# Fitting a Minibinder to a DUF3263 Protein

How does a small protein grip a surface that mixes charges with greasy patches? Nonpolar side chains gain from leaving water, while charged ones pay for it unless they find partners. That is the problem posed by our target, a DUF3263 domain-containing protein from Glycomycetaceae.

Target sequence: MSSQDSRLLAFEARWWRASGAKTQAISDELELTPERYYQHLARLIDHPEAAAEQPAVVRRLRAARDQRRAER

The starting binder, a helical design of 79 residues: SPEEREVASNGKAVFRLIGIIRRLAKEKGVTSLDDEVQELDDEAHDALDAGAKGKLREAIAALNEIFQKLEDILIDGPS

Modelled complex:
């Protein structure tokens, strides 16, 4: 995992219940577009090192994804 | 006046958030939220014209709920 990947996971830990202000913070803090942010996040939730670094973030995101897939 | 500044501020926030939601939805090909966003766009224009700061706050709250739905779709991946 890159240092940017670690920063992205830590950002999500702080912002996981956020709203529109999150997209401005993504640009300001991570220098990413929202589109690229979510692309990276989707990749990282299945990354084994991401689960080791931010287990609560990864568990929450995997659980939300699994619930949405079960409801389809 | 403070009320006029709040109406202007809330109006800017509503339309900024609508723009963000539409751009993200387009990028992933998500159309299931379009009607709700359009309805809120229309209501926000009416509220801004009326100076109705409370209705603008309600629109912001509703748009934040839509943003959370969109975020879940983007993380899960498109169908």
């Amino acid at each position: 995992m890159s240092s940017q990947d670690s920063r992205l996971l830590a950002f999500e830990a702080r912002w996981w219940r956020a709203s529109g202000a999150k997209t401005q913070a993504i640009s300001d803090e991570l220098e990413l577009t929202p589109e690229r942010y979510y692309q990276h996040l989707a990749r990282l939730i299945d990354h084994p090192e991401a689960a080791a670094e931010q287990p609560a973030v990864v568990r929450r995101l995997r659980a939300a994804r699994d619930q949405r897939r079960a409801e389809r | 006046s403070p009320e006029e500044r709040e109406v202007a501020s809330n109006g800017k926030a509503v339309f900024r958030l609508i723009g963000i939601i539409r751009r993200l939805a387009k990028e992933k090909g998500v159309t299931s939220l379009d009607d709700e966003v359009q309805e809120l766009d229309d209501e926000a224009h009416d509220a801004l014209d009326a100076g109705a700061k409370g209705k603008l706050r309600e629109a912001i709250a509703a748009l934040n709920e839509i943003f959370q739905k969109l975020e879940d779709i983007l993380i899960d991946g498109p169908s």

Every interface here is modelled, and every effect on binding is predicted from those models rather than measured.

## The third helix and its neighbor

What happens with Ile60Leu and Asp76Asn, both on the binder's third helix? The pair is expected to help, and this candidate becomes the working design. The starting binder has no reliable placement on the target, but now its Asn76 rests against target Arg65, while Leu60 finds no consistent partner. These contacts do not tell us which edit matters.

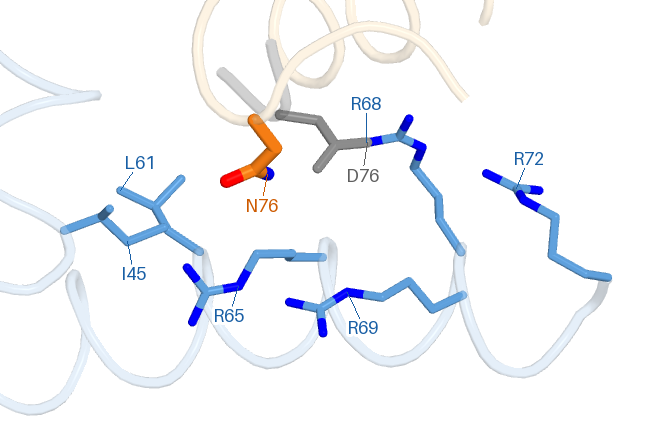
Asp76Asn near target Arg65, Arg68 and Arg69, with the old side chain gray, the new one orange and target residues blue. The close-ups each come from a single predicted structure, whose polar contacts are dashed; the text follows the consensus of the predictions, so the two can differ.

Suppose we add Glu27Leu on the first helix, with Glu71Ser and Asn76His on the third? The result is a far poorer predicted binder. In the working design, Glu71 forms a salt bridge with target Lys22 and a hydrogen bond to target Tyr38, and serine is probably too short for either. Removing binder Glu27 from beside the similarly charged target Glu35 evidently cannot compensate. The candidate has no dependable placement, so this remains inference.

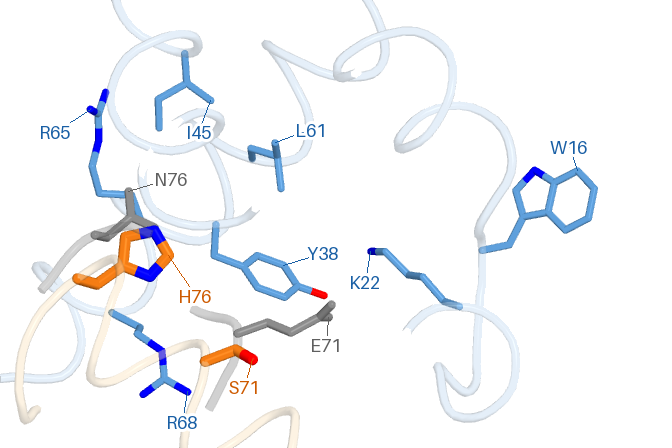
Asn76His and Glu71Ser, with target Lys22, Tyr38 and Arg65.

How do Leu24Tyr and Glu27Ser fare on the first helix? They are expected to hurt. Binder Leu24 lies against target Pro34 and Glu35, and binder Glu27 also touches Glu35. Enlarging one side chain and shortening the other may spoil that fit, though the new arrangement is too uncertain to inspect.

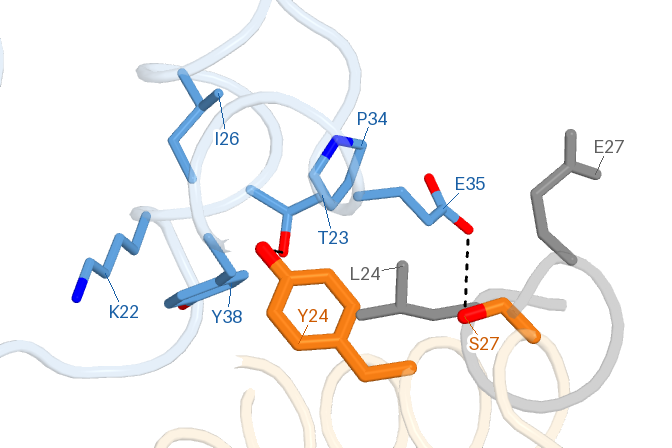
Leu24Tyr and Glu27Ser, with target Pro34 and Glu35.

What about Leu24Asn, Lys28Tyr and Asn76Ala? This candidate underperforms badly in silico, and its docking is unresolved. It alters both the first helix's contacts with target Pro34 and Glu35 and the third helix's contact with target Arg65. Either region could be responsible.

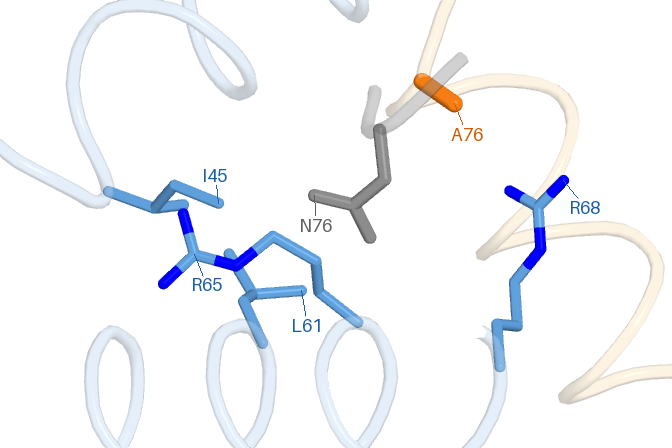
Asn76Ala, with target Leu61, Arg65 and Arg68.

## Around target Tyr38

What follows from Glu71Met, paired with Pro78Trp in the binder's tail? The pair is predicted to be strongly deleterious, leaving no clear binding mode. Methionine has the reach of glutamate but cannot form its salt bridge with target Lys22. Binder Pro78 only grazes target Arg68, although a bulky tryptophan could cause trouble of its own.

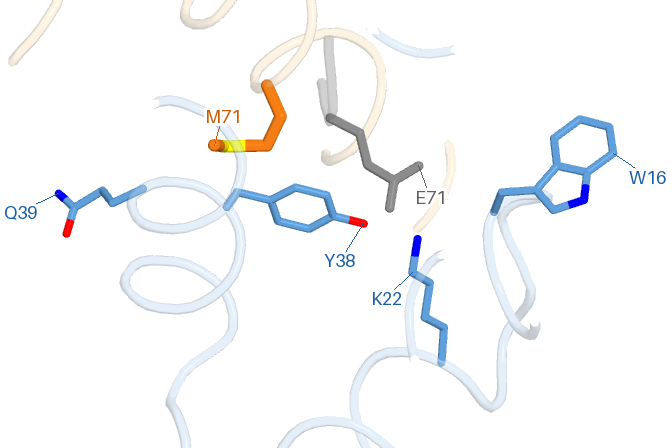
Glu71Met, with target Lys22 and Tyr38.

And if Leu24Phe, Phe67Met and Glu71Pro come together? They are expected to reduce affinity sharply, and no trustworthy complex emerges. Proline removes the binder's polar links to target Lys22 and Tyr38, and its lack of a backbone amide hydrogen tends to disrupt helices. The other edits change side chains that touch target Thr23, Pro34 and Glu35.

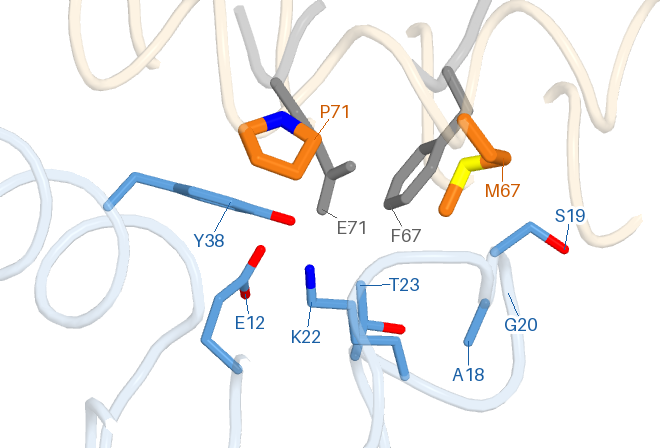
Glu71Pro and Phe67Met overlaid on the earlier pose, with target Lys22, Thr23 and Tyr38.

How does the binder respond to Leu24Lys and Ile75Glu? It becomes a much poorer predicted binder, with no settled position. In the working design, Ile75 nestles among target Tyr38, Leu41 and Leu61. A carboxylate in such nonpolar surroundings would probably shed water without gaining a partner.

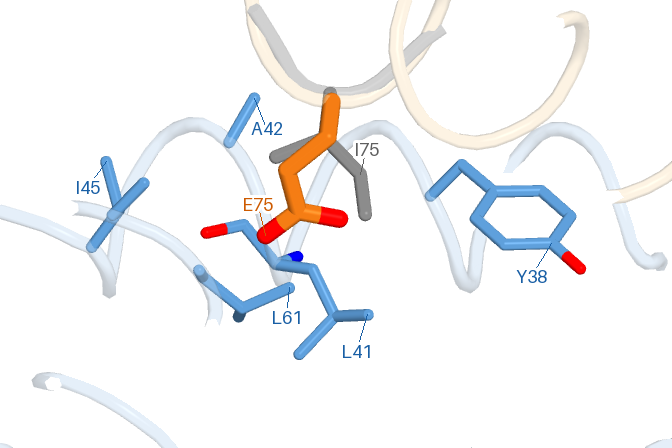
Ile75Glu overlaid on the earlier pose, with target Tyr38, Leu41 and Leu61.

What do Glu71Phe, Leu74Phe and Ile75Ala do? They are expected to hurt greatly. All three original side chains touch target Tyr38, and the candidate cannot be placed with confidence. Added aromatic rings apparently do not make up for the original shapes and polar bonds.

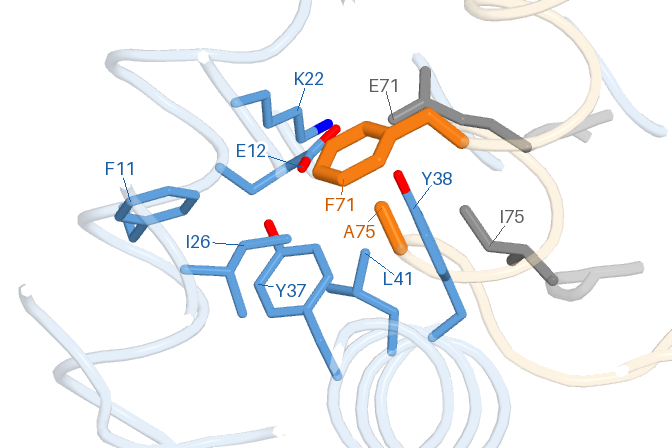
Glu71Phe and Ile75Ala overlaid on the earlier pose, with target Lys22, Tyr38 and Leu41.

## The arginine-rich helix and the Ser19 patch

The working design still carries only Ile60Leu and Asp76Asn. Where do His45Lys, on the second helix, and Asp72Tyr, on the third, take it? The candidate underperforms in silico. Tyrosine gives up binder Asp72's salt bridge with target Arg68, while binder His45 has no lasting contact to lose. Without a credible model of the new complex, the cause stays open.

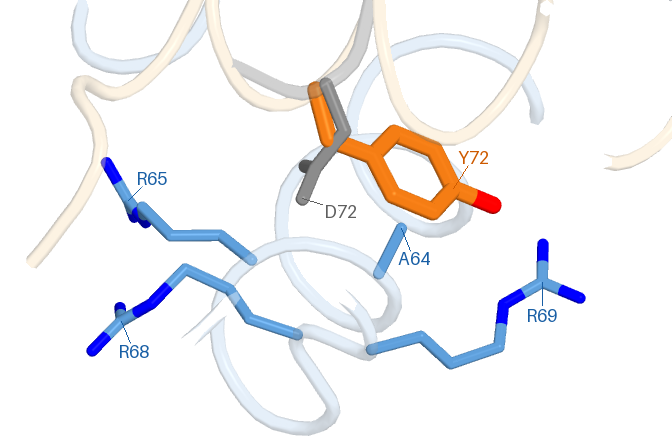
Asp72Tyr, with target Ala64, Arg65 and Arg68.

What of Asn10Thr, Gly51Ala and Asp72Leu, one on each helix? Together they are expected to enhance affinity greatly, and all are carried forward. Binder Leu72 exchanges the bridge to target Arg68 for nonpolar contact with Ala64, so that bridge appears dispensable. Binder Thr10 brushes target Ser19 and Gly20, and Ala51, without a steady contact, may stabilize its own helix.

The whole binder also shifts. Its Arg16 reaches target Thr23 and Pro34, its Ile20 meets Pro34, its Phe67 leaves Thr23, and its Glu27 no longer crowds the negative Glu35. No single edit can claim the gain.

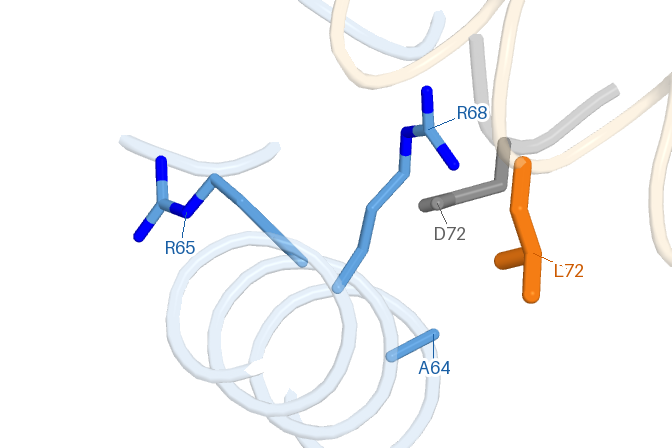
Asp72Leu, with target Ala64, Arg65 and Arg68.

What is one hydroxyl worth, as in Phe67Tyr? It is predicted to be neutral, so phenylalanine stays. Tyrosine keeps the contact with target Ser19, touches Lys22 and hydrogen-bonds to Thr23. Perhaps the new bond merely repays the cost of taking the hydroxyl out of water.

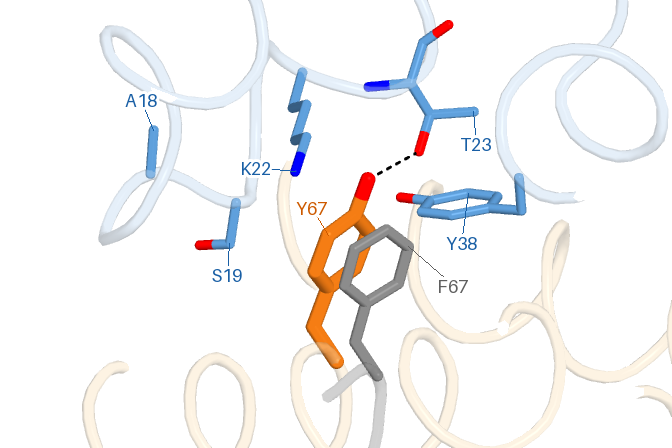
Phe67Tyr, with target Ser19, Lys22 and Thr23.

What if Asn76Asp restores the starting residue? This candidate outperforms the working design in silico and replaces it. Where asparagine simply leans on target Arg65 and Arg68, aspartate forms salt bridges with Arg68, Arg69 and Arg72. Binder Ser9 also meets target Gly20. The edit stands alone, and charge complementarity is the likely explanation. Its opposite belonged to a helpful pair earlier, a reminder that a favorable combination does not vouch for each member.

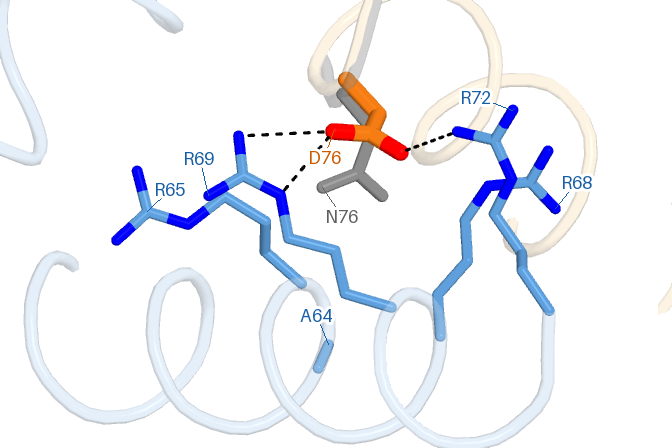
Asn76Asp, with target Arg68, Arg69 and Arg72.

## The central charges and the flanking contacts

How do Arg16Glu on the first helix and Asn64Asp on the third turn out? Predicted binding is about unchanged, and this candidate is set aside. Binder Asp64 preserves the hydrogen bond to target Ser19, while binder Glu16 loses target Thr23 and only skims Pro34. Contacts with target Gly20 and Ala42 also lapse, with little apparent net cost.

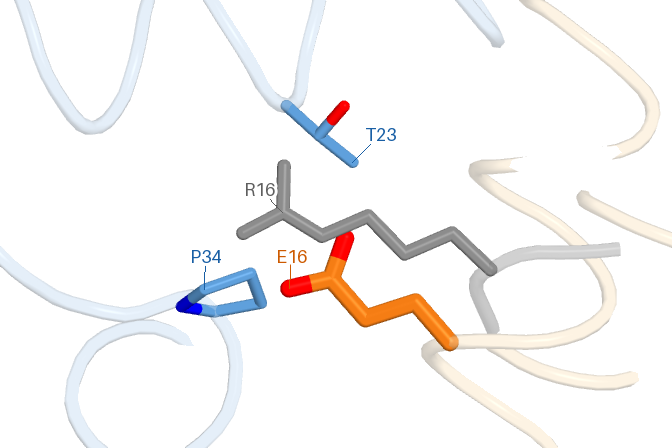
Arg16Glu, with target Thr23 and Pro34.

And Arg16Glu alongside Glu71Lys? These charge reversals are predicted to be beneficial, and both enter the working design. Binder Glu71 pairs with target Lys22 but, in the shifted pose, also sits near the negative Glu12. Lysine bridges to Glu12 instead and still lies against Tyr38, though it loses the hydrogen bond and approaches the target's positive Lys22 and Arg60.

Binder Glu16 touches target Pro34, binder Glu6 gains a salt bridge to target Arg17, and binder Thr10 bonds to the backbone of target Gly20, while some packing elsewhere is lost. The previous candidate suggests that Lys71 drives the gain, but does not isolate it.

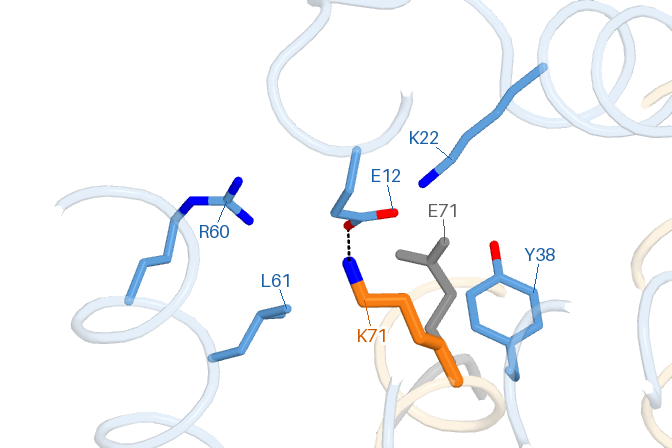
Glu71Lys, with target Glu12, Lys22, Tyr38 and Arg60.

What happens when Phe67Tyr returns with Leu60Asp? Affinity is expected to fall steeply. Binder Asp60 gains a salt bridge to target Arg17, and binder Tyr67 a hydrogen bond to target Tyr38. Yet the binder's Leu60 and Glu6 contacts with target Ala18 disappear, and its first helix lets go of target Gly20 and Thr23. The new polar bonds seem not to cover these losses. Suspicion falls on Asp60, although tyrosine's neutral result comes from a different background.

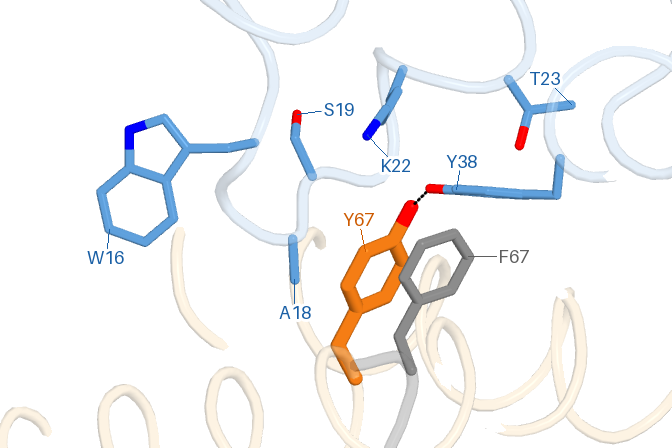
Phe67Tyr, with target Ala18, Ser19 and Tyr38.

How about Gly19Ser and Leu24Ile on the first helix, with Pro78Leu in the tail? They make a poorer predicted binder. Binder Ile24 sits more firmly against target Glu35, while the other edited positions stay out of steady contact. Binder Asp76 loses its bridge to target Arg72, but binder Ile75 regains target Tyr38. These mixed changes do not clearly explain the decline.

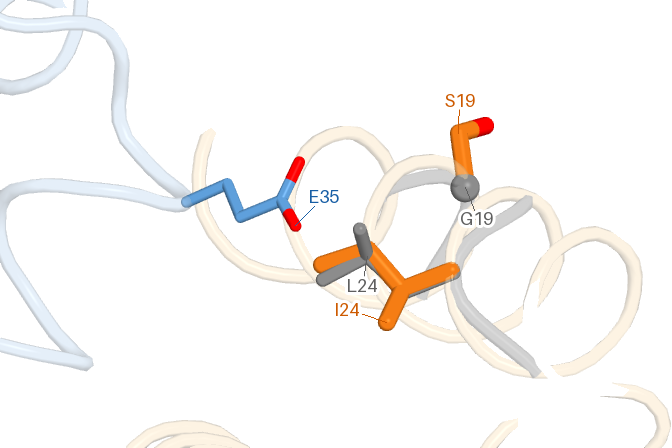
Leu24Ile and Gly19Ser with target Glu35, the old binder overlaid on the new pose.

## The whole interface

The best design is the one obtained with Arg16Glu and Glu71Lys, a far better predicted binder than the start, with a confidently modelled interface. It also carries Asn10Thr, Gly51Ala, Ile60Leu and Asp72Leu.

Its sequence: SPEEREVASTGKAVFELIGIIRRLAKEKGVTSLDDEVQELDDEAHDALDAAAKGKLREALAALNEIFQKLKLILIDGPS

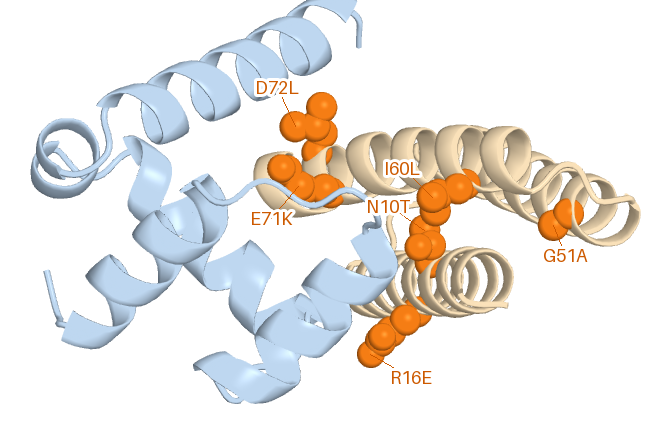
The final complex, with the target pale blue, the binder pale orange and side chains that differ from the start as orange spheres.

So what does this target want? The predictions favor a third helix that supplies fitted nonpolar side chains: Leu60 against target Ala18, Phe67 and Leu74 against target Tyr38, Leu72 against target Ala64, and Ile75 against target Ala42.

Around these, they favor matched charges: binder Asp76 at the target's arginine cluster, binder Lys71 at target Glu12, and binder Glu6, Arg23 and Glu36 at target Arg17, Glu35 and Arg68, respectively. The binder's small polar Thr10 and Asn64 add hydrogen bonds around target Ser19 and Gly20.

They disfavor candidates with an acid at binder position 60 or 75, an uncharged residue at 71, tyrosine at 72, or a replacement for Leu24, though each warning comes from combined edits. They also give little reason to sacrifice existing packing for an extra polar bond.